# Side-chain substitutions in a minibinder against pyruvate formate lyase-activating protein

The target is a bacterial pyruvate formate lyase-activating protein.

Target sequence: MSNPPDSPTLHEDAQPRHAHGEDQSEKHGLVFNIQHFTIHDGPGIRTEVFLKGCALSCKWCSNPESISARQEPGVYASRCIGIDKCGYCLKVCSQCDQGVFLSHDNKITGIDPRLCTGCMQCADECPADAIVVWGNKMSVEEVMAEILDDLPFYEKSGGGVTISGGDPLIQWPFTLKILKQCRHHQIHTCVETELYCNPSILDAIYPHTDLVITDIKHMNSDRHRQYTGVENARILDNICKTVEMGKALIIRIPVIPGHNDSHENIRETATFISEELSNQVMQVQLLPYRPLGLEKYASLNRSYPLSDLQAYDIRKQKKELDHLVELMCLQGVPAVVGSSTQIV

Starting binder sequence: SVFDEIEQSVEEIDALDETDKERAELYAEVADSYDINKASKLDLKAMIYFIEATERTYRRSGDYDQEFLRTLEEKKQATKAQLEYLERLDS

Predicted starting complex, target first:
């Protein structure tokens, strides 16, 4: 008798606890995108699988549809045929009279999440795909079919599969099954993760993982929490564990003007990599700031959190990025600008 | 093959110190250089995915020209039509 039920708070039932991460979800996952023939996210030509769920809420997130672990509707108003000529979403929605649909200029522009029941009938019946569902429930076999269709590309390029998303370790039992299937077919495997997780998950995942890609977003834990919603200590500890387990590791630094681009923070990051990791990384990629996913924020009826940076001229950042890379290289860190540089 | 030429061209283009917009414009020239009527089904699939990757690269620039994006879409649809034609020949 290893784990008796915990007592409930007010009226305690002897209810058994659910097994964490090993229950009914391991055969299916919520996938919000699969990109074939990706060129810039790991060695060779890859298939990227994007899973829903993320423990972080980064202010610069490019995939806002990935943060929630649940299905959610998105609205692309530019695709809408027009309420006058269509209006089928209004007819099938039980919440239409409550004002669940937002509209402007005869087009559906949004769905109020406080009123939406999540039935997705509006997306199912939209003939123009103006209403989409973020989070497609897929079996391991369905994901593997997409991957195996790309085998010739991997063979010719030295590529493989990258599992990404929000953080694929939120759905780690599903991720694990995909990784095992890829290894069975001798496909190179990469996991793009925030590493904000129980380290025991890495013991399960890493035997089937060839490459890990992760971010360092700020060395000051209070600033890290301010910008991402979580402290950095667990992430930094898991990066150290990744190196200790001998995994090939790429570190990405998304350089956000006025947030993490101080010379002090860059030197502290370089010191962590050179001293705590002994420079045992394949590459450190400083990524230029791009306010990506703005249409996705709008489709989810959300404001982009860094709205004052939407007009930022990324051409001004080039010289600063070169200088920041130079600072890191002075400490022996294998730093480059961007993610398109060949990994040796 | 088209696949091998795409991969080599991407390596050459990525070695240039170009913006995302300029890089995507060069990728689009690569996509336009191939004769889809002589391409295998695998090469046509690679072309379709490469055009999609080109669009993603272009959108990263923050600048976009609707005519450029429309031209990419027209090429993609022509390539898909040729792939469908070859698939019907196998049935």
């Amino acid at each position: 008798m290893s784990n008796p039920p915990d007592s409930p708070t007010l009226h305690e039932d002897a209810q058994p606890r659910h097994a964490h991460g090993e229950d009914q979800s391991e055969k299916h996952g919520l996938v919000f995108n699969i990109q074939h023939f990706t060129i810039h996210d790991g060695p060779g030509i890859r298939t990227e699988v994007f899973l829903k769920g993320c423990a972080l809420s980064c202010k610069w997130c490019s995939n806002p549809e990935s943060i929630s672990a649940r299905q959610e509707p998105g609205v692309y108003a530019s695709r809408c045929i027009g309420i006058d000529k269509c209006g089928y979403c209004l007819k099938v929605c039980s919440q239409c009279d409550q004002g669940v649909f937002l509209s402007h200029d005869n087009k559906i522009t949004g769905i109020d999440p406080r009123l939406c029941t999540g039935c997705m009938q509006c997306a199912d019946e939209c003939p123009a795909d103006a209403i989409v569902v973020w989070g497609n429930k897929m079996s391991v076999e369905e994901v593997m079919a997409e991957i195996l269709d790309d085998l010739p590309f991997y063979e010719k390029s030295g590529g493989g599969v990258t599992i990404s998303g929000g953080d694929p370790l939120i759905q780690w039992p599903f991720t694990l099954k995909i990784l095992k299937q890829c290894r069975h077919h001798q496909i190179h495997t990469c996991v793009e993760t925030e590493l904000y997780c129980n380290p025991s998950i890495l013991d399960a995942i890493y035997p089937h993982t060839d490459l890990v890609i992760t971010d360092i977003k700020h060395m000051n834990s209070d600033r890290h929490r301010q910008y991402t919603g979580v402290e950095n200590a667990r992430i930094l500890d898991n990066i150290c564990k990744t190196v200790e387990m001998g995994k090939a590791l790429i570190i990405r630094i998304p350089v956000i003007p006025g947030h993490n681009d101080s010379h002090e923070n860059i030197r502290e990051t370089a010191t962590f990599i050179s001293e705590e990791l002994s420079n045992q990384v394949m590459q450190v990629q400083l990524l230029p700031y791009r306010p990506l996913g703005l249409e996705k924020y709008a489709s989810l009826n959300r404001s982009y959190p860094l709205s004052d940076l939407q007009a930022y001229d990324i051409r001004k950042q080039k010289k600063e990025l070169d200088h920041l890379v130079e600072l890191m290289c002075l400490q022996g860190v294998p730093a480059v600008v961007g993610s398109s540089t060949q990994i040796v | 093959s088209v696949f091998d030429e795409i991969e080599q061209s991407v390596e050459e283009i990525d070695a240039l110190d170009e913006t995302d917009k300029e890089r995507a414009e060069l990728y689009a020239e690569v996509a336009d250089s191939y004769d889809i009527n002589k391409a295998s089904k695998l090469d046509l699939k690679a072309m379709i995915y490469f055009i999609e990757a080109t669009e993603r690269t272009y959108r990263r620039s923050g600048d976009y020209d609707q005519e450029f994006l429309r031209t990419l879409e027209e090429k993609k649809q022509a390539t898909k039509a040729q792939l469908e034609y070859l698939e019907r020949l196998d049935s």

Every structure and every change in binding described here is a computed prediction, not a measurement.

1. What happens when binder helix 3 takes K to R at position 45 and Y to W at position 49? Predicted binding is weaker, so the starting design stays. Binder K45 forms a salt bridge with target D149, and Y49 rests against target H36, F37 and F153. The variant cannot be placed reliably on the target. Charge and aromatic character are preserved, so the larger side chains may fit poorly, though neither can be blamed alone.

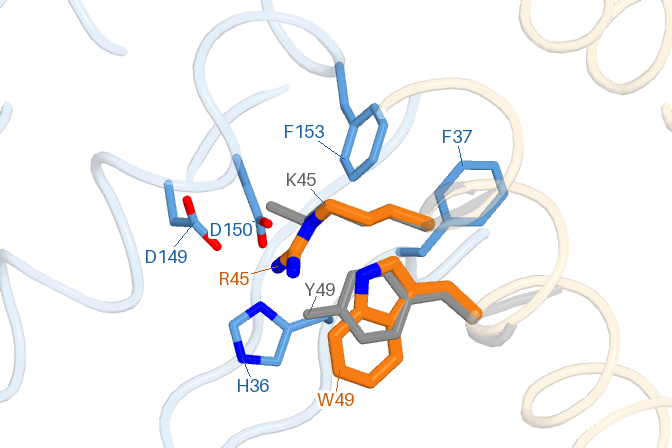
Y to W at position 49 and K to R at position 45 are overlaid on the earlier pose, with old side chains gray, new ones orange, and target H36, F37, D149 and F153 blue. Here and below, any dashes link polar atoms that lie close in one sampled model; the text follows the consensus of the predictions, so the two can differ.

2. Does E to Y at position 11, in helix 1, make a difference? The variant scores about level with the starting design and is not kept. The glutamate only grazes target Q342, whereas the tyrosine lies against target I39 and S340. Added contact evidently need not improve predicted binding.

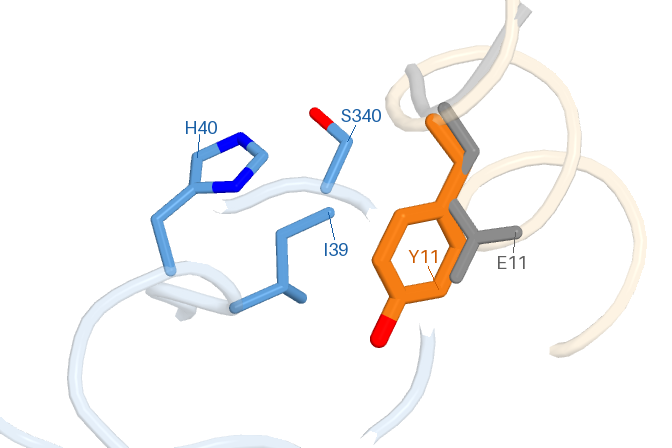
E to Y at position 11 is shown near target I39, H40 and S340, with the old binder overlaid on the new pose.

3. How does A to R at position 46, in helix 3, fare? It is predicted to destabilize the complex greatly and is dropped. The alanine tucks against target F37 and F153, while the arginine variant has no dependable modelled placement. A long, charged side chain probably cannot fit where a methyl group meets aromatic rings.

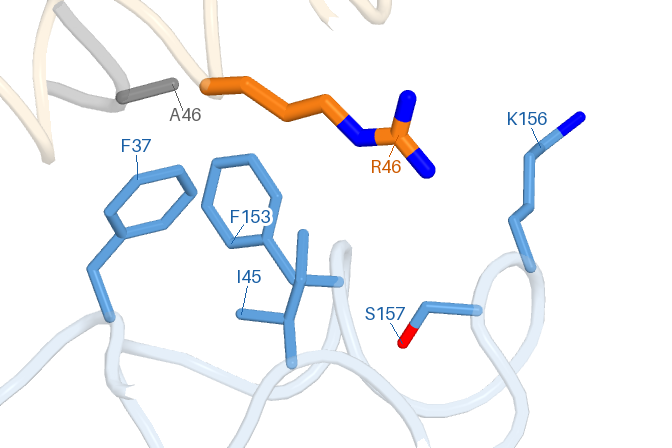
A to R at position 46 is shown with target F37, I45 and F153.

4. What follows from L to K at position 42 together with F to A at position 50, both in helix 3? The result is a far poorer predicted binder, and neither substitution is kept. Binder L42 lies against target P152, F153 and K156, while F50 has no consistent partner on the target. The variant's own contacts are uncertain. Lysine may give up nonpolar packing and repel target K156, but losing the phenylalanine ring could also matter.

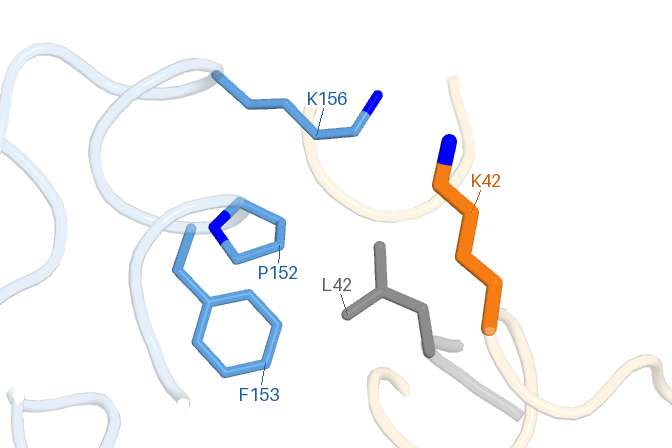
L to K at position 42 is overlaid on the earlier pose beside target P152, F153 and K156.

5. What does F to K at position 50 do by itself? It scores below the starting design and is set aside. Contacts do not explain this, since F50 makes no lasting contact with the target and the variant has no reliable placement. The ring may support the binder's own fold in a way that a charged side chain cannot.

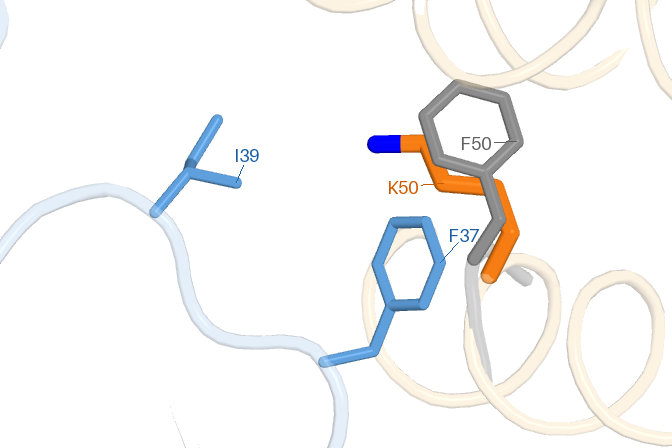
F to K at position 50 is shown with target F37 and I39.

6. What about D to E at position 20, in helix 2, with F to G at position 50? Predicted binding is much weaker, and both are discarded. Binder D20 only brushes target R290, and the variant cannot be positioned with confidence. Glycine removes the ring and tends to loosen helices, which would fit a structural role for F50, although this step does not separate the substitutions.

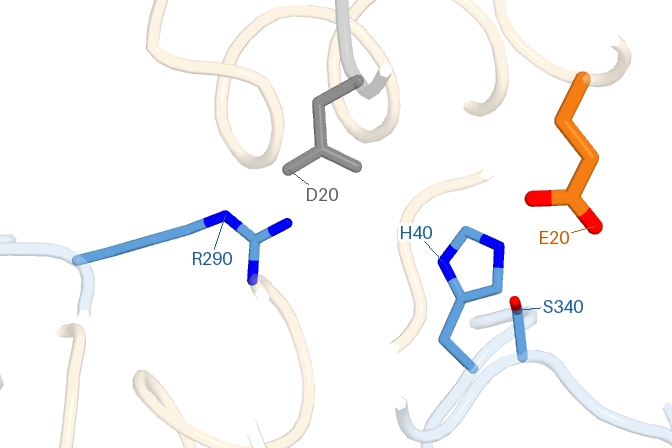
D to E at position 20 is overlaid on the earlier pose near target H40, R290 and S340.

7. How does the design respond to I to V at position 6, in helix 1, and R to N at position 59, in helix 3? It becomes a poorer predicted binder, so the starting design remains. Binder I6 touches target F37, while R59 has no regular target contact. The shorter valine might reach that ring less well, but with paired substitutions and no trustworthy model of the new complex, the cause is open.

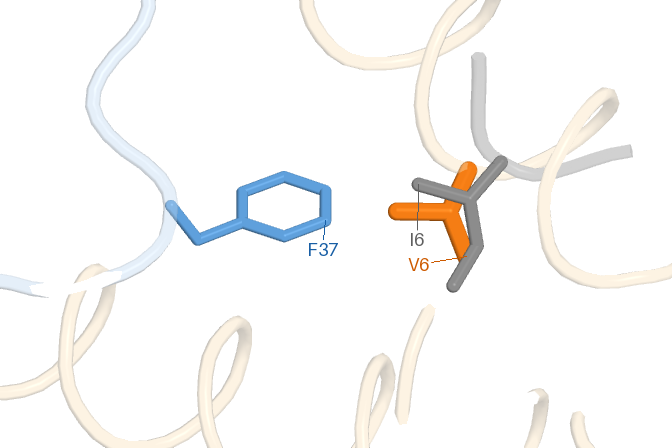
I to V at position 6 is shown beside target F37.

8. What is the effect of K to H at position 45? It is predicted to destabilize the complex and is not retained. The lysine pairs with target D149, whereas the histidine variant's placement is uncertain. Histidine is shorter and mostly uncharged, so it probably replaces that interaction poorly.

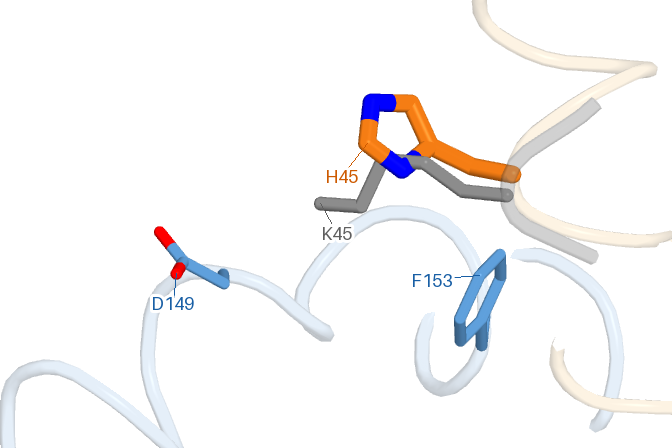
K to H at position 45 is shown with target D149 and F153.

9. What comes of F to Y at position 3, in helix 1, with R to Y at position 56, in helix 3? The pair scores far below the starting design and is dropped. Binder F3 nestles among target F37, I45, F153 and K156, and R56 lies against target Q35. No reliable arrangement emerges for the variant. Burying a hydroxyl in the largely nonpolar site around F3 could be costly, though replacing R56 may contribute too.

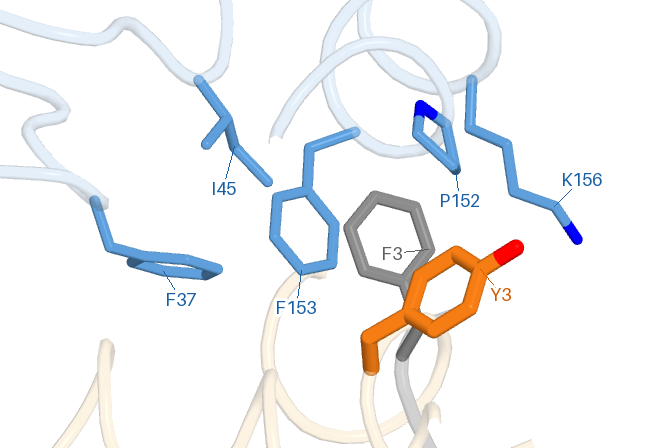
F to Y at position 3 is shown among target F37, I45, F153 and K156.

10. What happens with E to Y at position 7, in helix 1, and T to N at position 71, in helix 4? Predicted binding is stronger, and both carry forward in the best design so far. Binder E7 scarcely reaches target I45 and S157, but Y7 packs against both and hydrogen-bonds to the S157 backbone. Position 71 has no steady target contact in either form, so the tyrosine is the likelier cause, though it is not tested alone. Elsewhere, binder D4 gains a salt bridge to target K156, Y27 meets target I39, and R56 hydrogen-bonds to target Q35. Binder F3 and A46 lose touch with target I45 and F37, respectively.

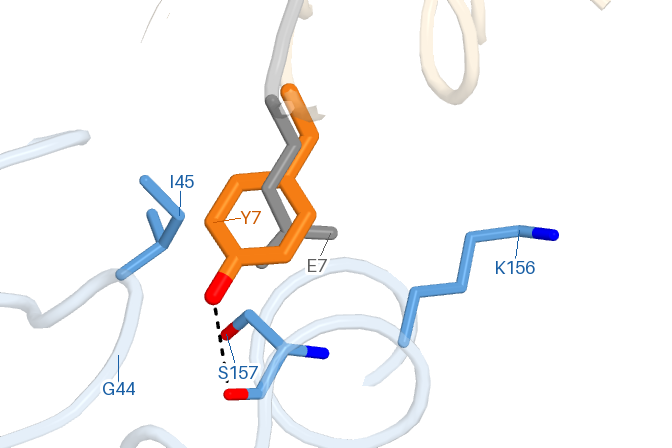
E to Y at position 7 is shown with target G44, I45, K156 and S157.

11. Does R to N at position 60, in helix 3, change anything? Predicted binding stays about the same, and the step 10 design is retained. The arginine lies against target H40 and R290, close to the latter's positive charge, while the asparagine touches target L292. Binder D14 gains a hydrogen bond to target H40, and R56 loses one to the backbone of target F37. These gains and losses, including any relief of repulsion, may cancel.

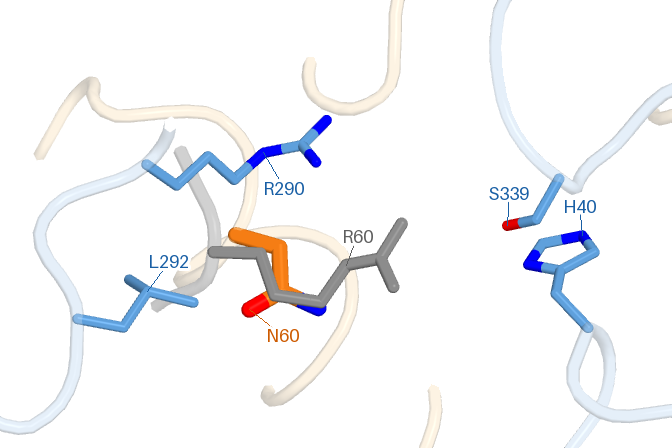
R to N at position 60 is shown with target H40, R290 and L292.

12. How does Y to E at position 49 compare? It scores below the best design so far, so the tyrosine stays. Glutamate still touches target H36 and F37 but no longer reaches F153. Binder K45 also loses its salt bridge to target D149, although F3 regains target I45. This aromatic patch probably suits a ring better than a carboxylate, which is costly to remove from water.

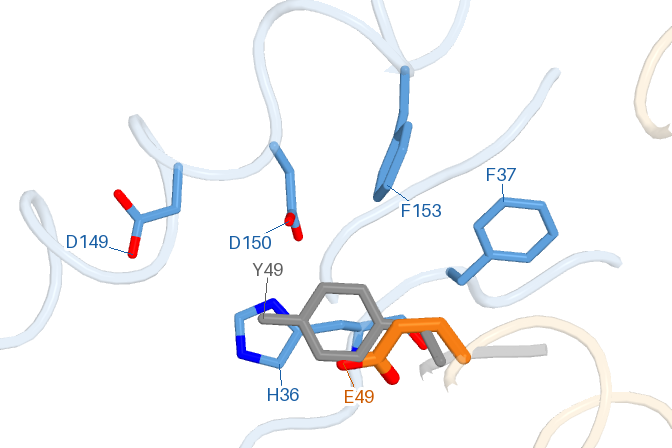
Y to E at position 49 is shown with target H36, F37, D149 and F153.

13. What does V to M at position 10, in helix 1, do? It gives a far better predicted binder and is carried forward. Valine touches only target I39, whereas methionine spans F37 and I39. Its longer, flexible side chain plausibly fills nonpolar space that valine cannot reach. Binder F3 and A46 also recover their contacts with target I45 and F37, and binder D14 replaces Y27 against target I39.

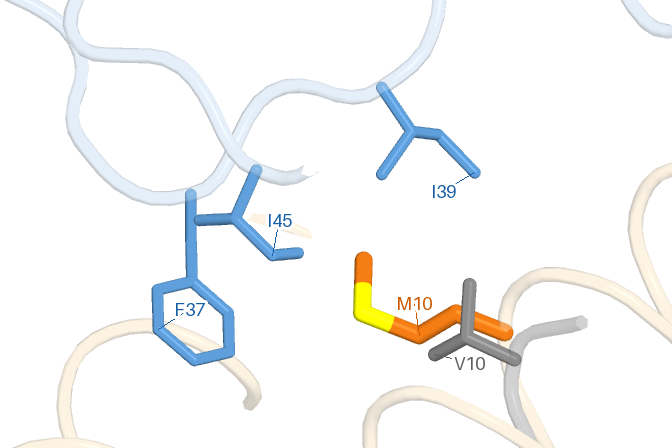
V to M at position 10 is shown with target F37, I39 and I45.

14. What results from D to M at position 4, also in helix 1? It is predicted to stabilize the complex and joins the best design so far. The aspartate's salt bridge to target K156 gives way to methionine packing against K156 and S157. Binder I6 gains contact with target F37, and Y7 with target I39. Meanwhile binder D14 leaves target I39, K45 loses its salt bridge to target D149, and R56 loses a hydrogen bond to the backbone of target H36. The added packing appears to outweigh these losses, perhaps because salt bridges near water often contribute little.

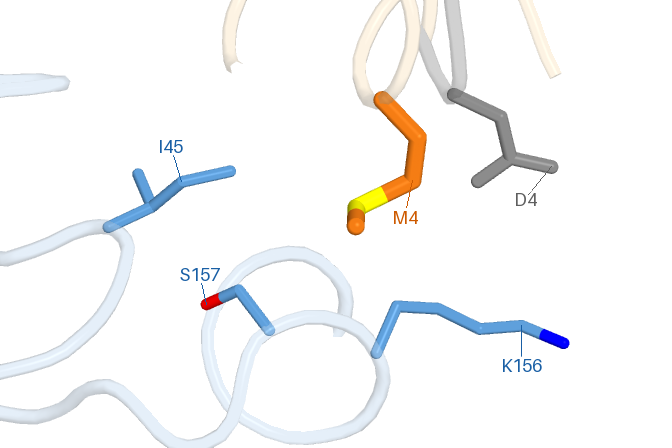
D to M at position 4 is shown with target I45, K156 and S157.

15. How does D to N at position 14, in helix 1, fare? It scores about the same as the best design so far and is not adopted. The aspartate rests on target H40 and hydrogen-bonds to it, while the asparagine only skims target I39, H40 and S340. That hydrogen bond therefore seems to add little.

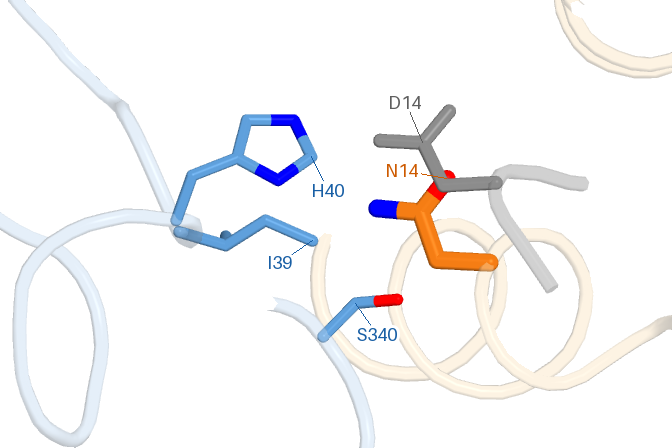
D to N at position 14 is shown with target I39, H40 and S340.

The best design overall comes from step 14 and is a far better predicted binder than the start. It carries D to M at position 4, E to Y at position 7, V to M at position 10 and T to N at position 71.

Final binder sequence: SVFMEIYQSMEEIDALDETDKERAELYAEVADSYDINKASKLDLKAMIYFIEATERTYRRSGDYDQEFLRNLEEKKQATKAQLEYLERLDS

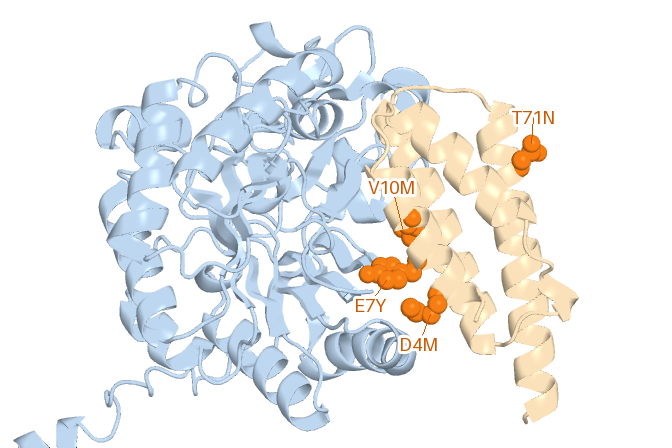
The whole final complex is shown with the target pale blue, the binder pale orange, and the side chains that differ from the start as orange spheres.

The predictions favor a binder whose helices 1 and 3 cover target F37, I39, I45 and F153 with nonpolar and aromatic side chains. On helix 1, the clearest preferences are methionine at position 10, reaching target F37 and I39, and methionine at position 4, lying along target K156 and S157. Tyrosine at position 7 probably helps as well. Binder F3, I6 and L42 belong to the same surface and seem worth keeping, although each is changed only alongside another substitution. On helix 3, the predictions favor a small residue at position 46, tyrosine at 49 and phenylalanine at 50, the last perhaps for the binder's own structure.

They disfavor the charged replacements tried at positions 46, 49 and 50. Lysine is preferred to histidine at position 45, even though its salt bridge is absent from the final model. The substitutions at binder positions 11, 14 and 60 leave predicted binding about unchanged, which suggests that close packing around target F37 and F153 matters more than the contacts near target H40 and R290.